The target is a YtxH domain-containing protein from an Anaerolineae bacterium: MATQRHMEPAKVRAMGEAFQAAAGVLKIVSGVLEVQMQILRTTAFIGLVGGLAVERYLGMIKPEIDRLAKVAEELSQDAILSANDWDKAQGEG

The starting design is a 67-residue minibinder: DDFIDILKKIVDILEIVAPELKEALKKLPPDSEEAKKLRKAENELEEAVDILERIVEEAEAVEKDDS

The two are predicted to dock like this:
Amino acid sequence: MATQRHMEPAKVRAMGEAFQAAAGVLKIVSGVLEVQMQILRTTAFIGLVGGLAVERYLGMIKPEIDRLAKVAEELSQDAILSANDWDKAQGEG
Amino acid sequence: DDFIDILKKIVDILEIVAPELKEALKKLPPDSEEAKKLRKAENELEEAVDILERIVEEAEAVEKDDS
Repeated sequence: MATQRHMEPAKVRAMGEAFQAAAGVLKIVSGVLEVQMQILRTTAFIGLVGGLAVERYLGMIKPEIDRLAKVAEELSQDAILSANDWDKAQGEG
Repeated sequence: DDFIDILKKIVDILEIVAPELKEALKKLPPDSEEAKKLRKAENELEEAVDILERIVEEAEAVEKDDS
């Protein structure tokens, strides 16, 4: 199996850290959207807020944000593990 | 690659949705519990979008510098 030996471990680790930060922020966004959707549903049900288009848009993008957060978390873990494997393979000397 | 492209699209969508959230906020009583929670969520979303944009810039810089 081919390895990604042409990438520096420090660069791979930096990408992993960026993915980890993105995953954390995306999880926060997902929670925020859930709160917003619940509020909009409640207020729309009692007629306080016109137009359910915003609630519908949030419902369309929240699953994509959840999926992207999981992808970011997986990419972060893969990048960090790959950087550690590179250090181990090179650092045996 | 795919991650950064998808992340950019998510940021773009969030920026389109933000004005709609502000319109919804204006229709709620400003001192209601719902308005307070929605305003807090809006602030957190704006901060999150800011951070995501910085992460995209950092990831793109790493990709350009991988030669």

The site is a long, mostly helical and hydrophobic surface. One stretch runs from target Met15 and Phe19 past Val25 to Ile39 and Leu40, and another from target Val54 through Leu68 to Leu75. Target Lys11, Gln36, Tyr57 and Glu64 offer polar groups. The binder, two helices joined by a loop, begins without a reliable predicted position on the target.

Every structure and binding outcome here comes from computation, not experiment. Each design modifies the parent sequence, meaning the best one so far. Residues belong to the binder unless assigned to the target.

## Design 1: positions 28, 38, 44 and 52

This design puts asparagine in place of Leu28, proline in place of Leu38, threonine in place of Glu44 and tyrosine in place of Leu52. Their predicted effect is to reduce binding. Neither sequence docks convincingly, so contacts cannot explain this, though proline, lacking a backbone amide hydrogen, may disturb the second helix.

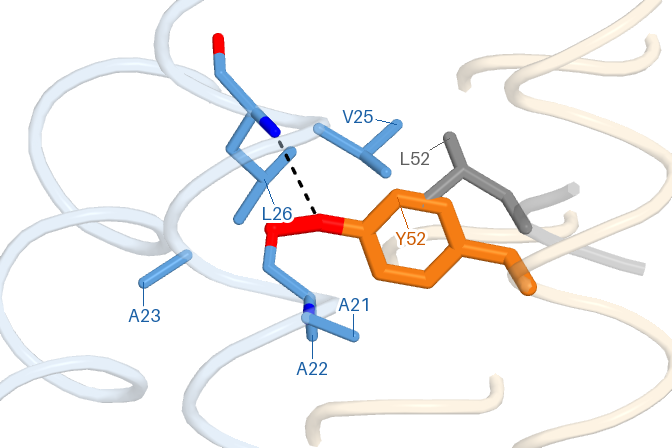
Tyrosine (new, orange) in place of Leu52 (old, gray), with target Ala22, Val25 and Leu26 (blue). The close-ups each come from a single predicted structure, whose polar contacts are dashed; a bond that most other predictions lack is treated as absent in the text.

## Design 2: position 38

Valine in place of Leu38 weakens predicted binding. The placement remains uncertain, leaving no contacts to compare. Valine is shorter than leucine and branches next to the backbone, which may suit this helix less well.

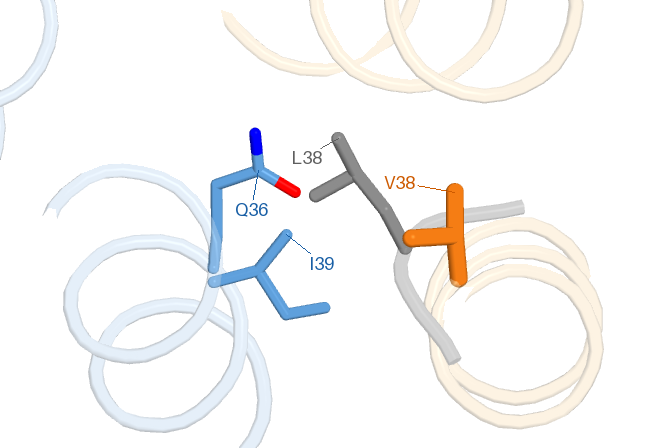
Valine in place of Leu38, with target Gln36 and Ile39.

## Design 3: positions 6, 34, 41 and 55

With leucine in place of both Ile6 and Glu34, and tyrosine in place of both Ala41 and Ile55, the design is modelled as a poorer binder. Added nonpolar and aromatic surface yields no definite pose, and the cause of the decline is unclear.

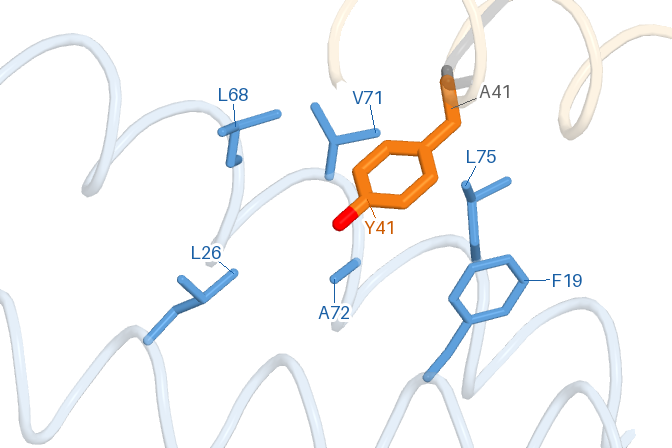
Tyrosine in place of Ala41, with target Phe19, Leu26 and Leu68, the old binder overlaid on the new pose.

## Design 4: position 3

Tyrosine in place of Phe3 registers as a predicted regression from the parent sequence. It adds only a hydroxyl, which can be costly to bury, but there is no trustworthy pose in which to check that idea.

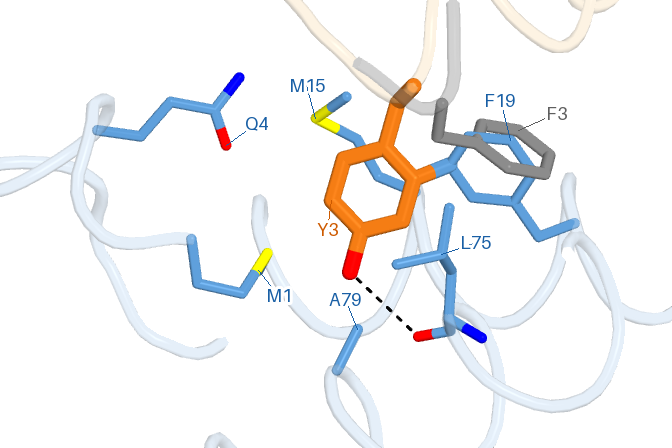
Tyrosine in place of Phe3, with target Met15, Phe19 and Leu75, the old binder overlaid on the new pose.

## Design 5: position 38

For tyrosine in place of Leu38, predicted affinity is improved. The binder now takes a defined position, with Tyr38 of its second helix against target Gln36, Ile39 and Leu40. A broad ring with a polar tip plausibly covers this mixed patch better than leucine or valine can. Made alone, the replacement earns the credit, and it enters the parent sequence.

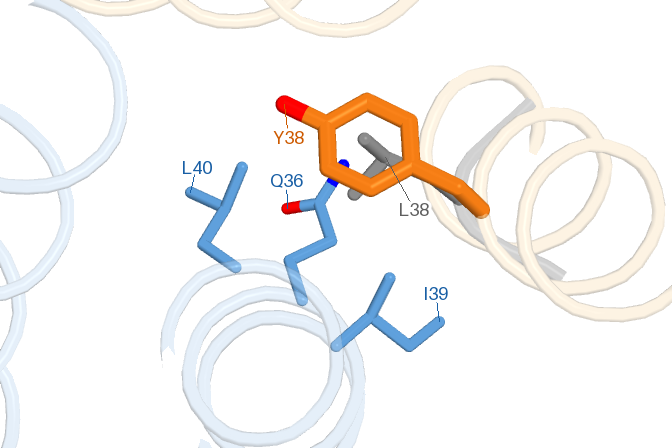
Tyrosine in place of Leu38, with target Gln36, Ile39 and Leu40.

## Design 6: positions 28, 38, 48 and 62

Here the binder has tyrosine in place of Leu28, asparagine in place of Tyr38, methionine in place of Ala48 and glutamate in place of Val62. Against the parent sequence, it loses heavily on predicted binding, and its placement becomes uncertain.

Removing the Tyr38 ring is one likely cause. Val62 also lies against target Lys11 and Met15 in the parent, where a charge may pack poorly. Leu28 only grazes target Ile39 and Thr43, and Ala48 target Val25 and Val29, but light contact need not mean spare room.

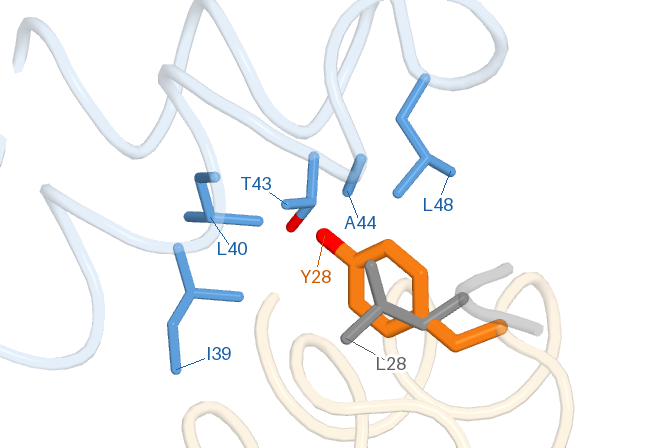
Tyrosine in place of Leu28, overlaid on the parent's pose, with target Ile39, Leu40 and Thr43.

## Design 7: positions 7, 42, 52 and 55

The replacements are methionine in place of Leu7, aspartate in place of Glu42, and tyrosine in place of both Leu52 and Ile55. What they do to computed binding is reduce it sharply.

In the parent, Leu7 meets target Leu26 and Glu42 brushes target Gln36. Leu52 rests on target Val25 and Leu26, and Ile55 on target Ala21 and Ala22. Alanines let helices approach closely, so the tyrosines may wedge them apart, consistent with the loss of a clear pose.

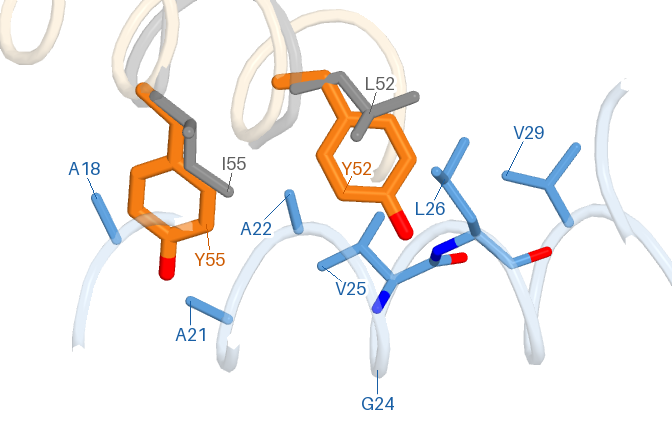
Tyrosines in place of Leu52 and Ile55, overlaid on the parent's pose, with target Ala21, Ala22, Val25 and Leu26.

## Design 8: positions 38, 45, 52 and 59

Glutamine in place of Tyr38, valine in place of Leu45, methionine in place of Leu52 and leucine in place of Ala59 together greatly weaken predicted binding. No dependable arrangement remains. The Tyr38 ring is gone, and valine may fall short of target Val29 and Leu33, which Leu45 reaches, but the individual effects cannot be separated.

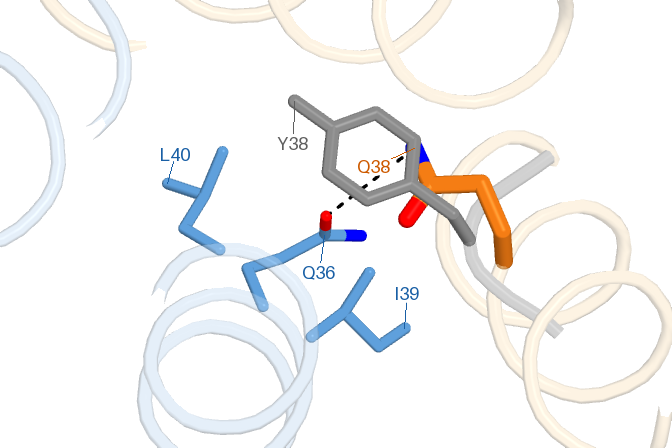
Glutamine in place of Tyr38, with target Gln36, Ile39 and Leu40.

## Design 9: positions 59, 65 and 67

With leucine in place of Ala59, alanine in place of Asp65 and glutamine in place of Ser67, the design behaves as a weaker binder in the prediction. It no longer docks reliably, which the old contacts do little to explain: Ala59 only skims target Met15, and the other two have no consistent partner.

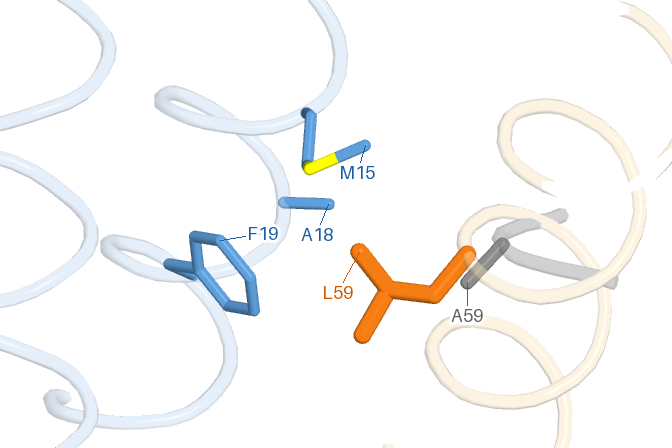
Leucine in place of Ala59, with target Met15, Ala18 and Phe19.

## Design 10: position 37

Glutamate in place of Lys37 amounts to essentially no predicted change from the parent sequence. A glancing contact with target Ile39 gives way to one with target Val35, while Leu28 settles against target Ile39. Tolerance of a charge reversal suggests a peripheral position. The parent keeps Lys37.

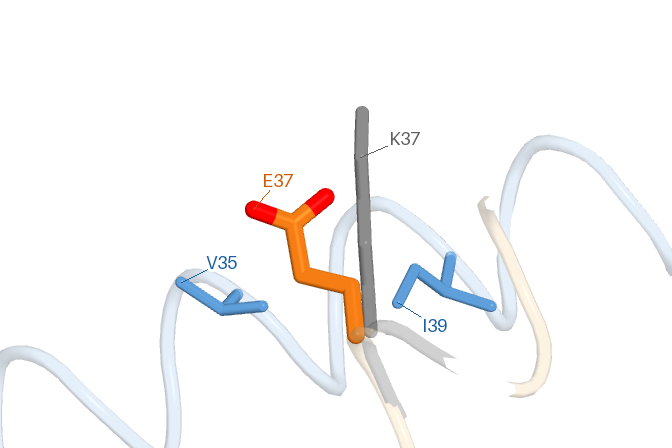
Glutamate in place of Lys37, with target Val35 and Ile39.

## Design 11: positions 13, 17, 21 and 48

This design puts lysine in place of Ile13, aspartate in place of Val17, isoleucine in place of Leu21 and asparagine in place of Ala48. Its computed affinity is improved.

Position 13 trades packing against target Tyr57 and Ile61 for a salt bridge to target Glu64, and position 17 lets go of target Tyr57. Position 21 keeps target Val54 and shifts from target Gln36 to Leu40, a better hydrophobic match. Asn48 lies against target Val25 and Ile28, where alanine hardly reaches the surface.

Elsewhere, Phe3 leaves target Ala22 for Val71, Ile10 gains target Glu64 and Leu14 gains target Ile65, suggesting that the first helix reseats itself. No single replacement can be credited, and all four carry forward.

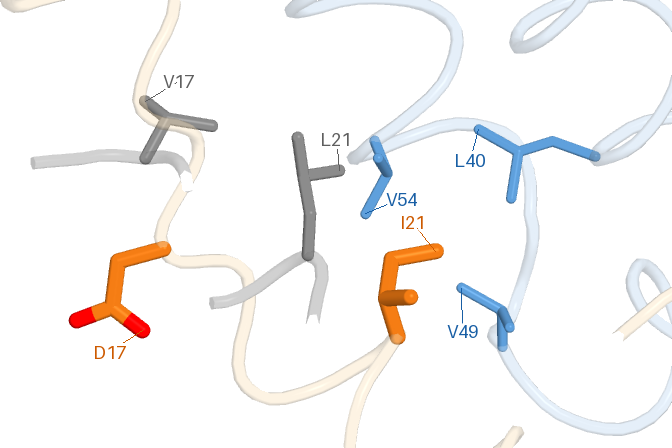
Isoleucine in place of Leu21 and aspartate in place of Val17, with target Leu40, Val49 and Val54, the old binder overlaid on the new pose.

## Design 12: positions 16, 54 and 62

Here the binder has threonine in place of Ile16, alanine in place of Arg54 and leucine in place of Val62. Against the parent sequence, it is expected to win on binding.

Positions 16 and 54 make no lasting target contact before or after. Position 62 moves from target Lys11 and Met15 to Ala14 and Met15, a nonpolar patch that may suit the longer leucine. Meanwhile Ile4 gains target Phe19, Lys13 target Ile61 and Ala24 target Leu40, while Leu14 loses target Val29, Leu33 and Ile65. The benefit could be local or spread across the interface. All three replacements are kept.

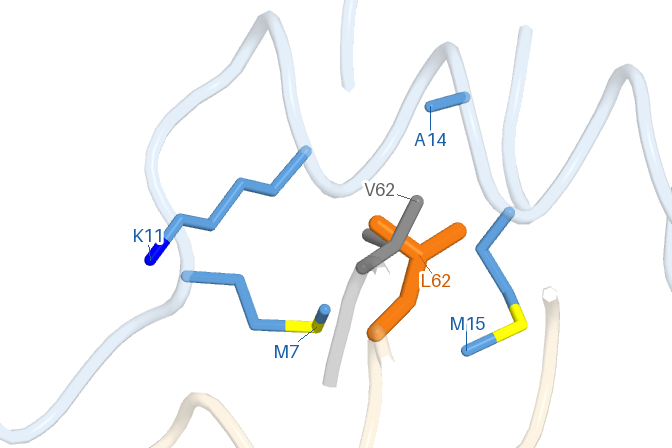
Leucine in place of Val62, with target Lys11, Ala14 and Met15.

## Design 13: positions 27, 55, 62 and 63

The replacements are valine in place of both Lys27 and Leu62, tyrosine in place of Ile55 and glycine in place of Glu63. Their predicted effect is to reduce binding severely, leaving no settled pose.

Tyrosine may crowd target Ala18, Ala21 and Ala22, where Ile55 fits. The valines also shorten the side chains reaching target Val49 and Gly50 (from 27) and Ala14 and Met15 (from 62), and glycine tends to loosen a helix.

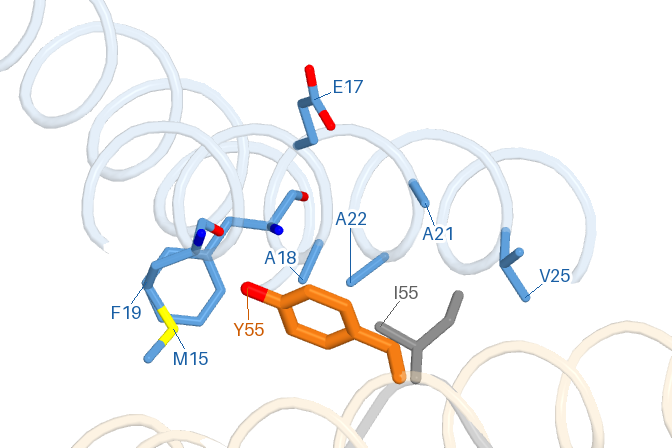
Tyrosine in place of Ile55, overlaid on the parent's pose, with target Ala18, Ala21 and Ala22.

## Design 14: positions 3, 21 and 29

Isoleucine in place of Phe3, threonine in place of Ile21 and serine in place of Pro29 greatly weaken modelled binding.

The binder still docks. Ile3 retains target Phe19, Leu68, Val71 and Leu75 but misses Ala72. Position 21 gives up target Leu58 and merely grazes Val54, and position 29 loses its faint touch on target Thr43. Other contacts form with target Phe45, Ile65 and Leu68, while Ala24, Lys27 and Leu28 lose target Leu40, Val49 and Ile39, respectively. Poorer hydrophobic filling at 3 and 21 may outweigh the gains.

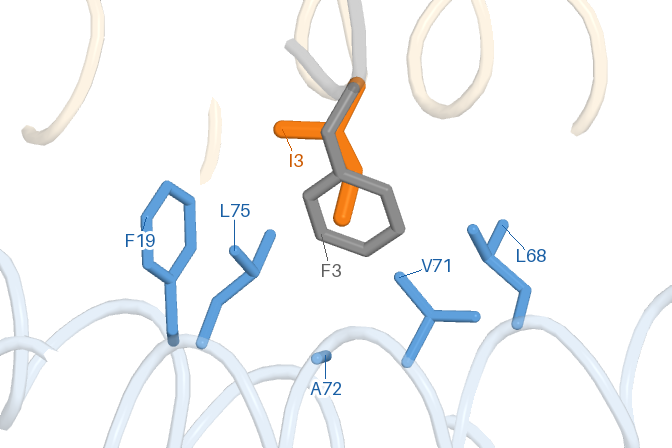
Isoleucine in place of Phe3, with target Phe19, Leu68, Val71, Ala72 and Leu75.

## Design 15: positions 13, 17, 28 and 44

With arginine in place of Lys13, tryptophan in place of Asp17, methionine in place of Leu28 and glutamine in place of Glu44, the design is modelled as a much poorer binder, with no clear placement.

In the current parent, Asp17 hydrogen-bonds to target Tyr57, an interaction that bulky tryptophan probably disrupts. Lys13 meets target Ile61, Leu28 target Ile39 and Thr43, and Glu44 target Val32, so the milder replacements could matter too.

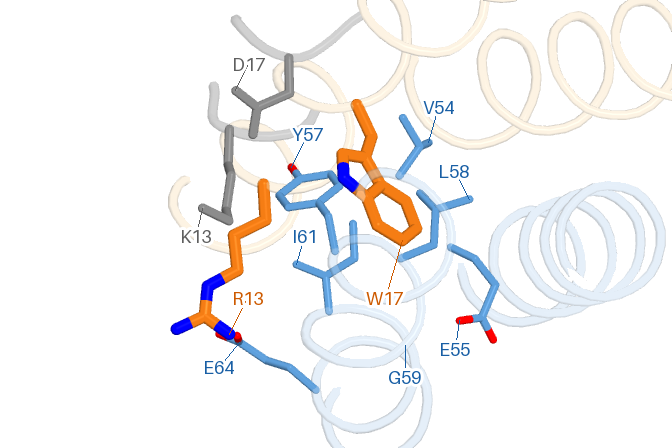
Tryptophan in place of Asp17 and arginine in place of Lys13, overlaid on the parent's pose, with target Tyr57, Ile61 and Glu64.

## Design 16: position 59

Leucine in place of Ala59 registers as no real change in predicted binding. Alanine skims target Met15 and Phe19, whereas leucine sits against target Ala18 and Phe19. Leu7 gains target Leu68 and Asp66 forms a salt bridge with target Lys11, but Ile4, Ala24 and Lys27 lose target Phe19, Leu40 and Val49, respectively. Gains and losses appear to cancel, and Ala59 stays.

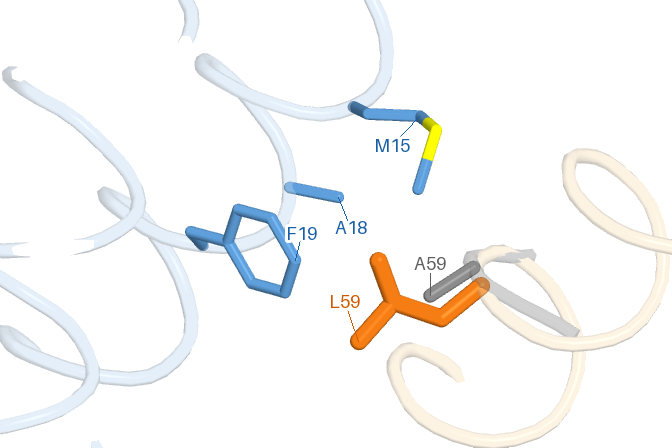
Leucine in place of Ala59, with target Met15, Ala18 and Phe19.

## Design 17: positions 27, 29, 34 and 59

This design puts glutamine in place of Lys27, leucine in place of Pro29, phenylalanine in place of Glu34 and aspartate in place of Ala59. Its expected affinity is badly compromised, and the pose becomes doubtful.

Aspartate would bring a charge beside nonpolar target Met15 and Phe19, where alanine and leucine are both tolerated. The other replacements may upset packing around the loop, including that of Glu34 against target Ile39.

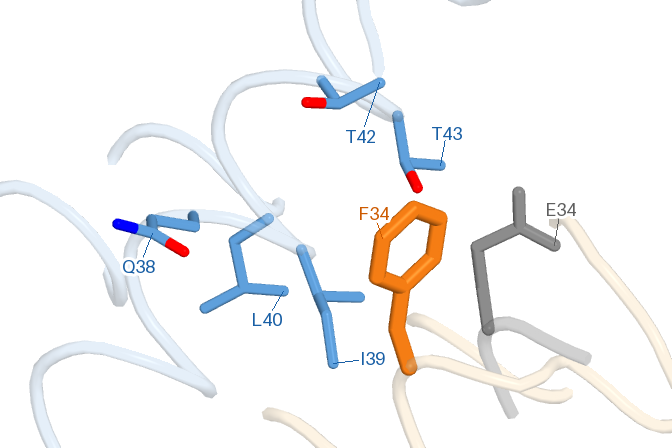
Phenylalanine in place of Glu34, overlaid on the parent's pose, with target Gln38, Ile39 and Thr42.

## Design 18: positions 34, 44 and 65

Here the binder has asparagine in place of Glu34, serine in place of Glu44 and alanine in place of Asp65. Against the parent sequence, it loses by a wide margin on predicted binding, and cannot be placed reliably.

Glu34 and Glu44 lean on target Ile39 and Val32, respectively, probably through carbon stems that shorter residues cannot match. Alanine also cannot form the salt bridge that Asp65 now makes with target Lys11. Any of these losses may contribute.

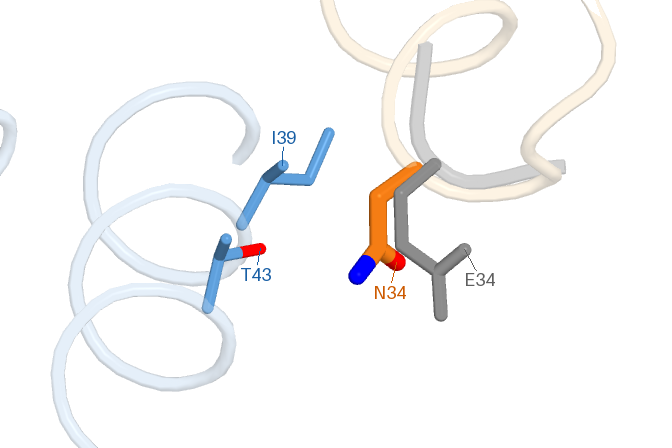
Asparagine in place of Glu34, overlaid on the parent's pose, with target Ile39 and Thr43.

## The resulting binder

Design 12 is the best overall, with far better predicted binding than the start and a confidently modelled interface. It carries Lys13, Thr16, Asp17, Ile21, Tyr38, Asn48, Ala54 and Leu62.

Its sequence is: DDFIDILKKIVDKLETDAPEIKEALKKLPPDSEEAKKYRKAENELEENVDILEAIVEEAEALEKDDS

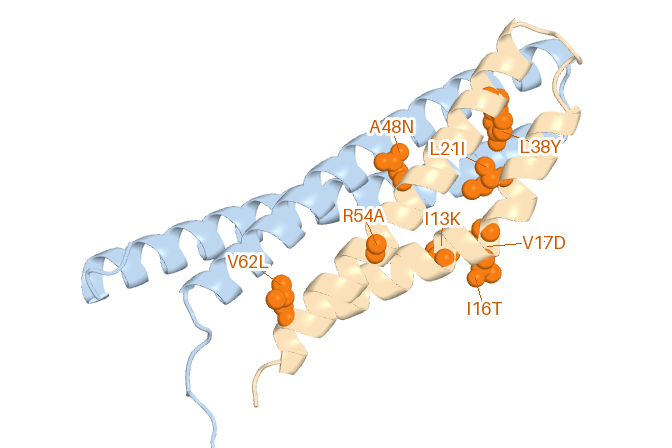
The whole final complex, with the target pale blue, the binder pale orange and side chains that differ from the start as orange spheres.

## What this target wants

The predictions favor hydrophobic packing along both binder helices. The clearest preference is for tyrosine at 38, against target Gln36, Ile39 and Leu40. The rest is inferred mainly from contacts and grouped replacements: phenylalanine at 3 among target Phe19, Leu68 and Leu75, and aliphatic side chains at 10, 21, 28, 45, 52, 55 and 62.

The favored polar residues have specific partners: Asp17 with target Tyr57, Glu42 with target Gln36, and Asp65 with target Lys11. Lysines at 13 and 27, glutamates at 34 and 44, and Asn48 add packing.

The predictions argue against valine at 38 and tyrosine at 3, each tested alone in the poorly placed starting design. From combined replacements, they also discourage giving up the ring at 38, tyrosine at 52 or 55, smaller side chains at 3, 21 or 45, aspartate at 59, and trimming the acidic residues at 34, 44 and 65.